Tuning a minibinder against a CheX-like protein

The target is a chemotaxis phosphatase CheX-like domain-containing protein from Nocardioidaceae: MNVLTFFDTDAGAAEAPSVDDVQAVTEDVWLSLLGEQEVLVPRLVPPGTPFDALGVWSAVASISGGWQGVVTIELADSVARPVTAHMLDIPAGTDATDSDVADAVGELVNMIGGNIKSLMPGPSALSLPSVAAGRAVFASDLVEACRVDISWRGEPVRVCIHVPH

The starting design is an 83-residue minibinder: PSEEEKIRRAFDEIERFVQNEDPTPEEIVEKARELGLEAKVQEGDEIKEVDLEELKKMKSLNVLLEADKGEPPRIIIANAKKQ

Folding the sequences together gives this model.
């Protein structure tokens, strides 16, 4: 018996967005937030490599309805804080609070999730985000359908899509 | 080993446990506590103490591993809600 079941699904694998689509969505979110000079660089990361458990932030949002999937972003604290500062217009050299960072990372997954939802069959709904100073864990009844590993200013970001078996 | 390394090992073990042994939510909470982690439940914007009866009712949930500075390391079980 599986610990967690997000969705009831048919026996076949669920359709998922492509790596290229998820990367493009992520780039569009960064462009929208930070402007055209903020480049995301693909990272070569072996399959199954975990994201660091400490000094990181994660946010999770679920999509359900016409398409079912789980969208996750994981990012280094060194990425999360400058993004937060920009989103909240915090002056350079001033540290965002952890509460501010959690809010910003939740909004990141909302923006990415909203764009993923628009790419997939609808109508669908996006859940409220769950955010932690750490990483997300997925039950065995979810399959990683897509993983995008990128760096921003030399620091790691990962976006994942999980779908029901 | 450093406190950070102990937390990292505990998180790795929780992840391995969840992925490989298909535990119930109750078993996840028990395992977390054995590893020295707190366990909480998130519903909406609210973080609450674990209620095993409420856990049994949850159909869809996310598990997050949190090491927030100034707080004990913990797992957070979050109900996946539709908008």

The site on the target is a patch of strands carrying Val60, Ser62, Ser130 to Ala132, and Ala136 to Phe138. Loops add Ala133 to Arg135 and Ala139 to Asp141, and a helix supplies Asp98. Every structure and outcome here comes from prediction, with nothing measured. Each step mutates the running best, initially the starting design, and is compared with it.

Q: What does Glu66Met do in the binder's third strand?

A: The calculation disfavors it. An acid becomes a flexible nonpolar side chain, but neither version docks reliably, so contacts cannot explain the result.

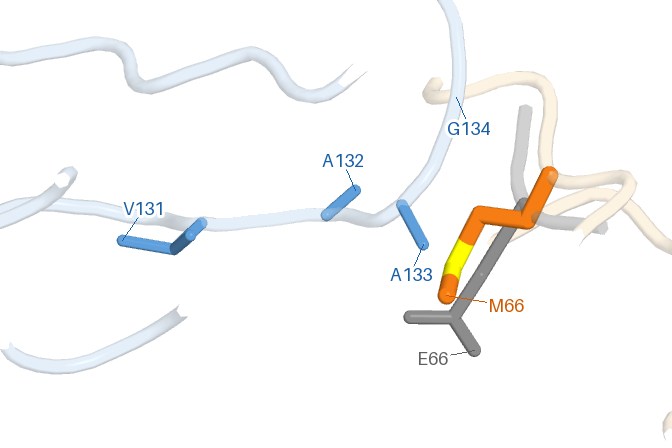
Glu66Met, with the old side chain gray, the new one orange, and target Val131 to Gly134 blue. Here and below, any dashes link polar atoms that lie close in one sampled model; the description keeps to bonds found in a majority of the models.

Q: How does Phe11Val fare in the first helix?

A: It is disfavored. The binder gives up an aromatic ring and still has no dependable placement.

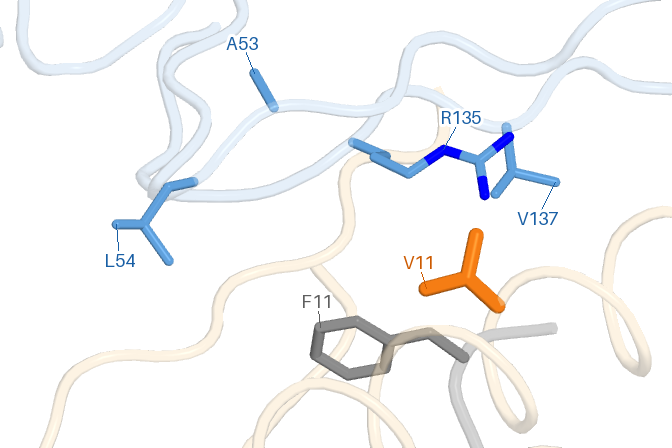
Phe11Val with target Ala53, Leu54, Arg135 and Val137.

Q: What about Glu4Pro with Glu15Asp in that helix?

A: The pair is disfavored. Proline and aspartate generally suit a helix interior less than glutamate, but without a trustworthy complex the cause stays open.

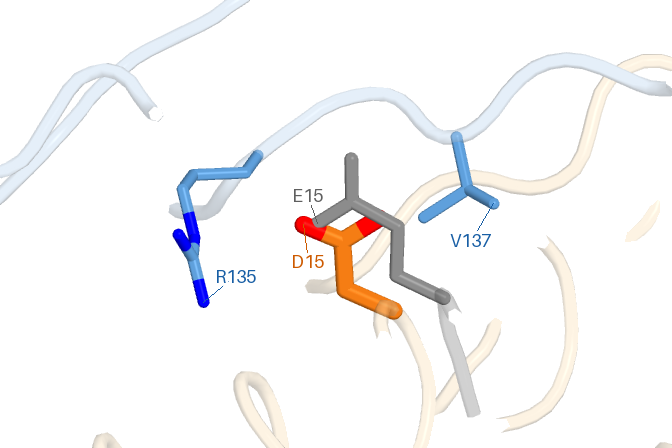
Glu15Asp with target Arg135 and Val137.

Q: What comes of Asn62Gln in the third strand?

A: This too is disfavored. The amide extends one carbon further, and the binding mode remains unresolved.

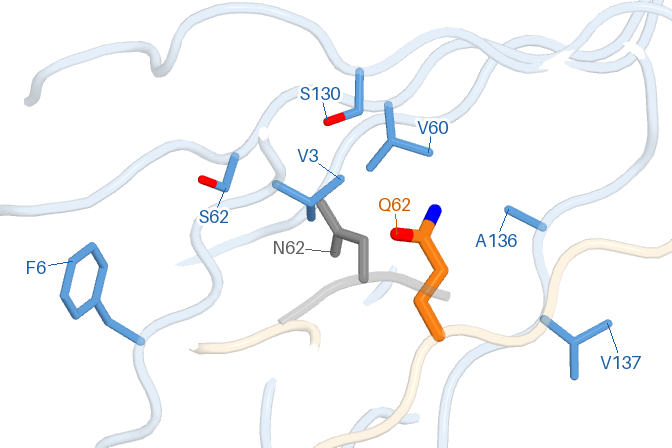
Asn62Gln with target residues including Val60, Ser62 and Val137.

Q: And Lys59Arg, in a binder loop?

A: The calculation disfavors it, although the charge is conserved. There is no reliable interface to interpret, and the starting design remains the running best.

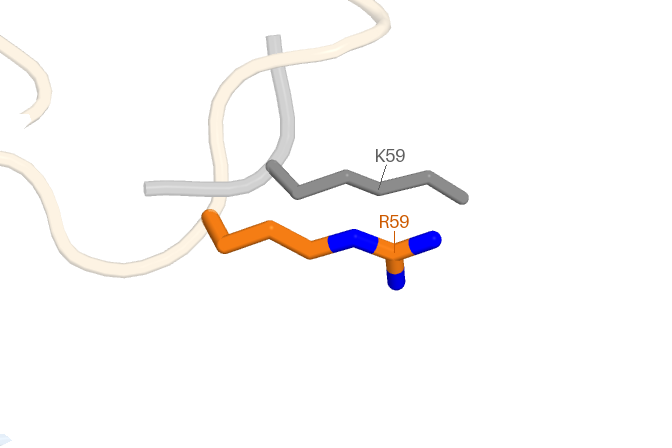
Lys59Arg, with no target residue near enough to draw.

Q: What happens with Glu66Asp in the third strand and Asp68Arg in the following loop?

A: The pair is strongly favored and becomes the running best. The binder now docks convincingly. Its Asp66 rests against target Ala132 and hydrogen bonds to the backbone of Ala133, while its Arg68 lies against target Asp98 and bonds to the backbone of Val131. Replacing a negative charge with a positive one near Asp98 plausibly helps, as may the shorter acid, but neither mutation is tested alone.

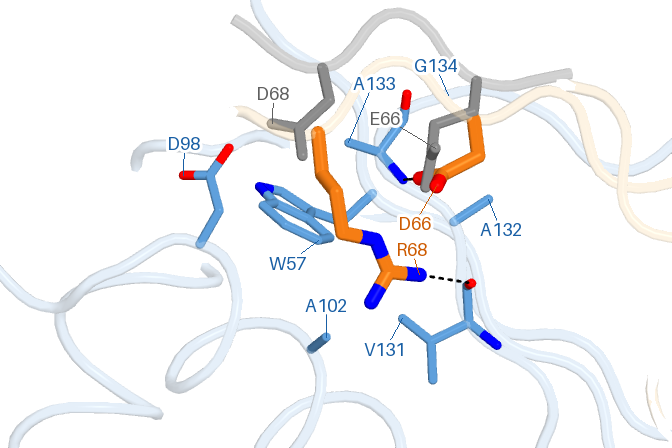
Glu66Asp and Asp68Arg with target residues including Asp98 and Val131 to Gly134.

Q: How does Gln42Leu fare in the first strand?

A: It is disfavored. Glutamine hydrogen bonds to target Ser130 and the backbone of Pro129. Leucine still touches Ser130 but cannot form those bonds, which may explain the result. Binder Asp22 also loses its bond to target Ser140.

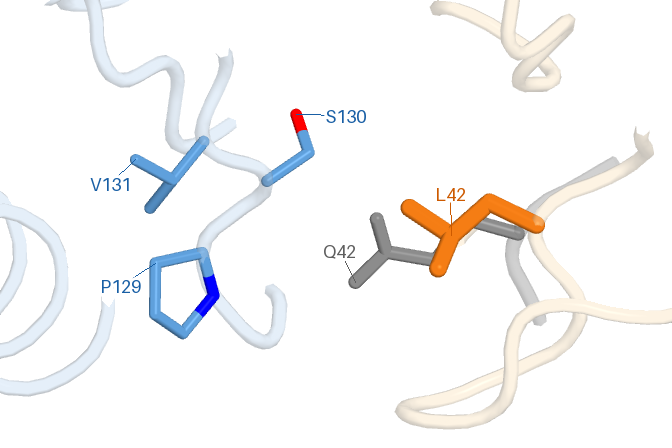
Gln42Leu with target Pro129, Ser130 and Val131.

Q: What does Lys59His do?

A: The calculation is indifferent, so lysine stays. It only grazes target Asp141, and histidine makes no lasting contact, suggesting that this position contributes little.

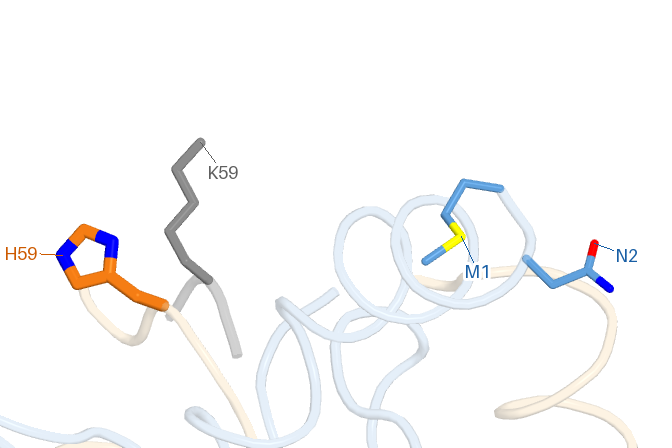
Lys59His with target Met1 and Asn2.

Q: What about Gln42Met with Leu64Gly, in the first and third strands?

A: They are strongly disfavored, and the binder no longer docks reliably. Its Leu64 had nestled among target Val60, Ser130, Val131 and Ala132. Glycine leaves no side chain to fill that space and tends to loosen strands, while methionine lacks the hydrogen-bonding amide of Gln42. Either loss could matter.

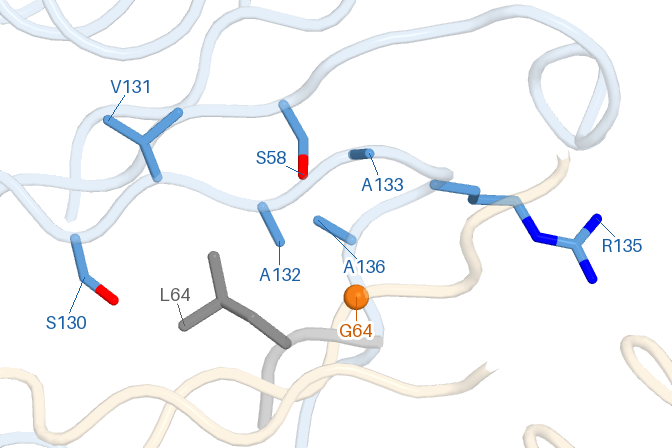
Leu64Gly with target residues including Ser130, Val131 and Ala132.

Q: How do the loop mutations Lys59Asp and Lys81Thr fare?

A: They come out about even and are not kept. Neither position holds the target steadily before or after. The binder shifts, moving its Asn62 from target Phe138 to Val60 and losing the bond from its Ser60 to target Asp141, with little net effect.

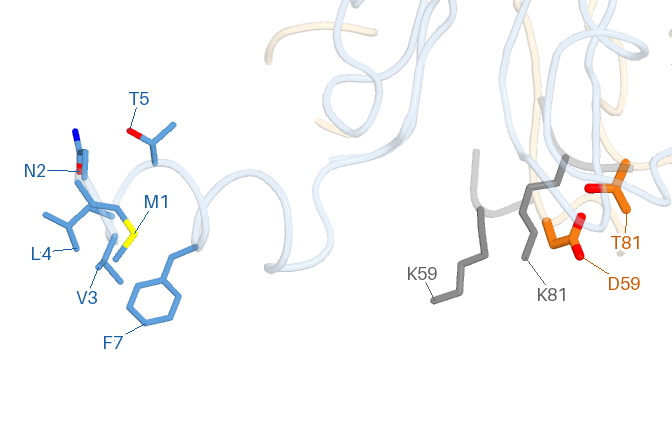
Lys59Asp and Lys81Thr with target Met1 to Thr5 and Phe7.

Q: What comes of Asn62Val in the third strand?

A: The calculation favors it, and it is carried forward. Asparagine touches target Phe138, whereas valine meets both Phe138 and Val60. A nonpolar, strand-friendly side chain probably suits this greasy patch better than an amide. The gain comes even though binder Gln42 loses its hydrogen bonds.

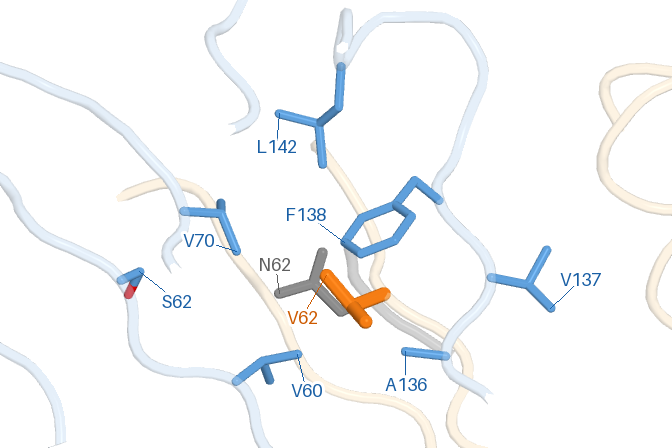
Asn62Val with target residues including Val60, Val70, Phe138 and Leu142.

Q: What happens with Asp12Trp in the first helix and Ser60His in a loop?

A: Together they are favored, and both join the running best. Binder Ser60 had bonded to target Asp141 and touched Leu142. Histidine bonds to Asp141 through its own backbone and lies against Asp141, Leu142 and Pro164. Binder Trp12 gives up the aspartate's salt bridge to target Arg135 and finds no stable partner, while binder Gln42 regains its bonds. The histidine's broader contact is a plausible cause, but it is not isolated.

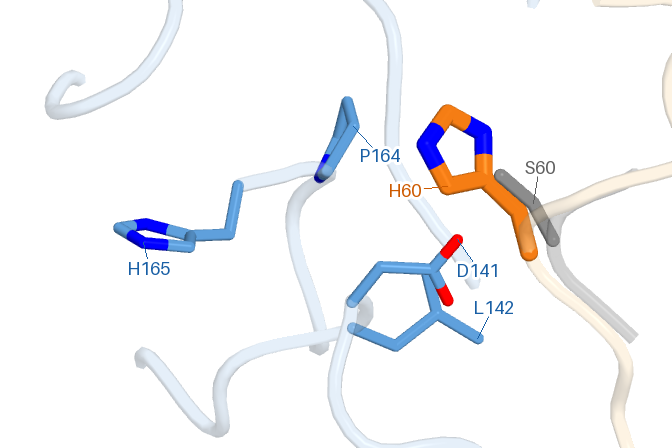
Ser60His with target Asp141, Leu142, Pro164 and His165.

Q: How does Leu65Tyr fare in the third strand?

A: It is heavily disfavored. Tyrosine keeps the backbone bonds to target Gly134 and Arg135, still touches Arg135 and Val137, and now leans on Gly134 too. Elsewhere, binder Leu64, Lys69 and Lys81 lose contacts with target Val131, Asp98 and Ser62, respectively. The larger ring may nudge the rest of the interface out of place.

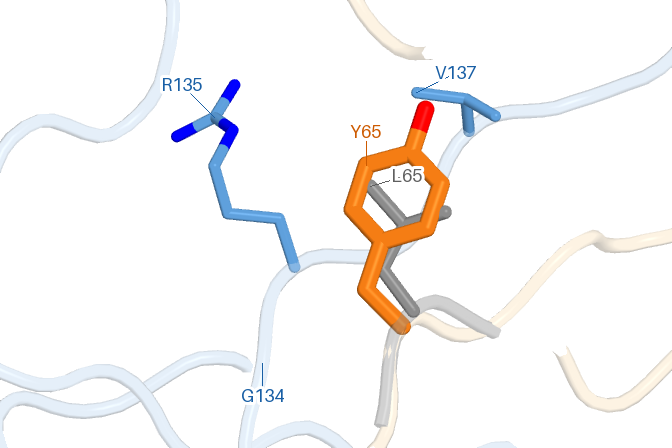
Leu65Tyr with target Gly134, Arg135 and Val137.

Q: What does Val62Pro do?

A: It is neither favored nor disfavored, and valine stays. Proline retains target Val60 and Phe138 and adds Val70 and Leu142, consistent with a nonpolar preference here. Losses elsewhere, including the bond from binder Gln42 to target Pro129, may offset that.

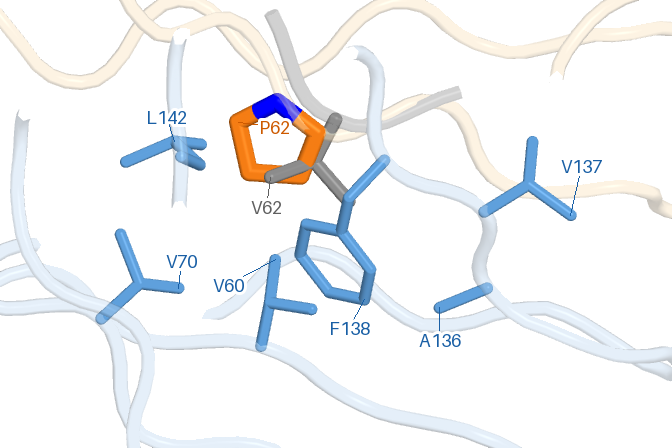
Val62Pro with target residues including Val60, Val70, Phe138 and Leu142.

Q: What about Val18Trp in the first helix with Ala78Gln in the fourth strand?

A: The calculation disfavors the pair. Tryptophan extends valine's contact with target Val137 to Phe138 and Ala139, and glutamine bonds to target Ser130, which alanine only brushed. However, binder Asn79 and Lys81 lose their bonds to target Ser62, and binder Leu65 no longer leans on target Arg135. The added bulk may cost more than it brings.

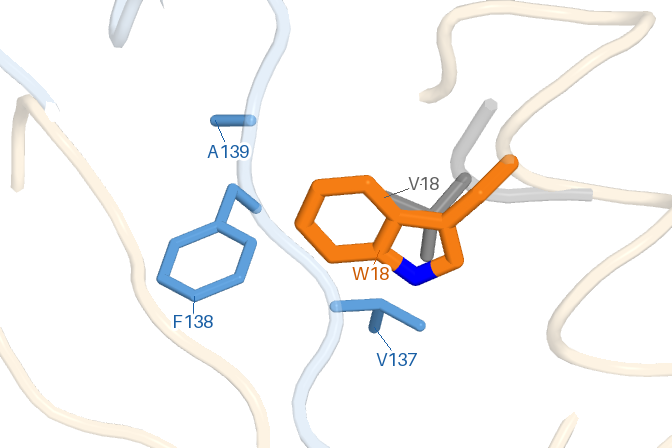
Val18Trp with target Val137, Phe138 and Ala139.

Q: What comes of Gly44Lys in a binder loop?

A: It is strongly disfavored. Glycine skims target Leu128, while lysine finds no lasting partner. The binder shifts, and its Gln42 and Lys81 lose bonds to target Pro129 and Ser62, respectively. The loop may need glycine's small size or backbone freedom.

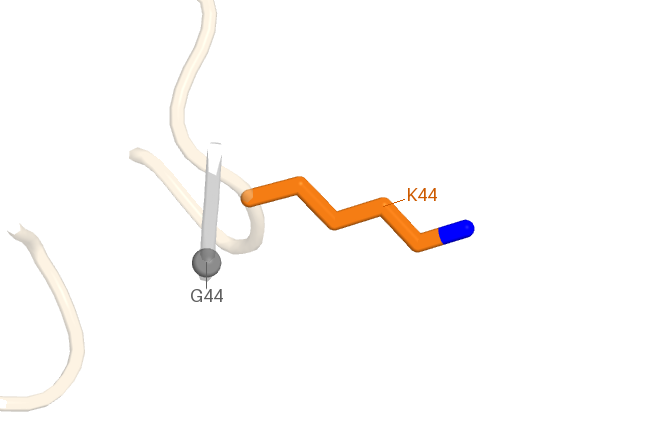
Gly44Lys, with the old binder laid onto the new pose and no target residue near enough to draw.

Q: How do Val63Leu in the third strand and Ala67Ile in the following loop fare?

A: They are disfavored. Both keep their backbone bonds, to target Val137 and Ala133 respectively, but binder Gln42 loses its hydrogen bonds and binder Asp45 leaves target Leu128. The local contacts do not explain these distant losses.

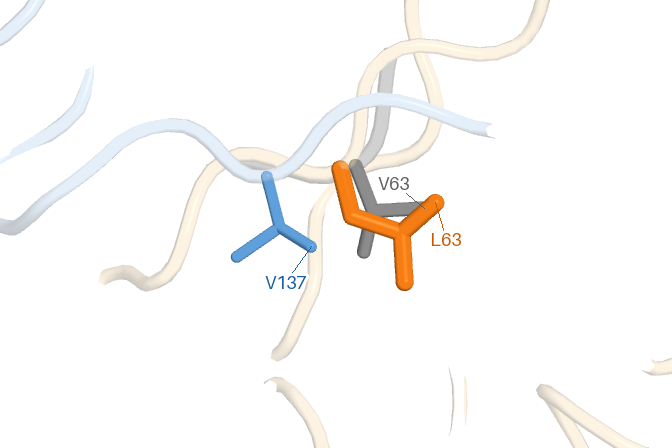
Val63Leu with target Val137.

The overall best carries Asp12Trp, Ser60His, Asn62Val, Glu66Asp and Asp68Arg, and the calculation strongly favors it over the start: PSEEEKIRRAFWEIERFVQNEDPTPEEIVEKARELGLEAKVQEGDEIKEVDLEELKKMKHLVVLLDARKGEPPRIIIANAKKQ

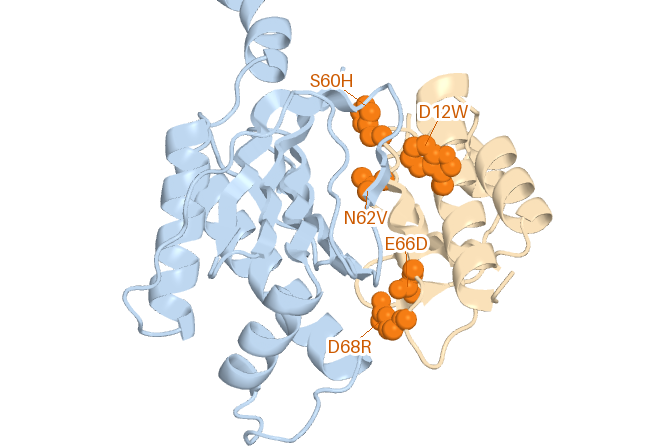
The final complex, with the target pale blue, the binder pale orange and the mutated side chains as orange spheres.

For this target, the predictions favor a binder strand and its flanks pairing with the target's backbone, through binder Leu61, Val63, Leu65 and Ala67 along target Ala133 to Ala139. Nonpolar side chains at binder positions 62 and 64 cover the patch around target Val60, with valine or proline serving at 62 and leucine at 64.

Around that core, the predictions favor binder Asp66 together with Arg68 near target Ala133 and Asp98, and a hydrogen-bonding glutamine at 42 facing target Ser130. Binder His60, favored in company with Trp12, covers target Asp141 and Leu142. The calculation argues against tyrosine at binder position 65, lysine at 44, leucine at 42, and glycine at 64 combined with methionine at 42. Paired increases in bulk at 18 and 78, or at 63 and 67, are also disfavored: a larger side chain can keep or add local contacts while the predicted interface loses ground elsewhere.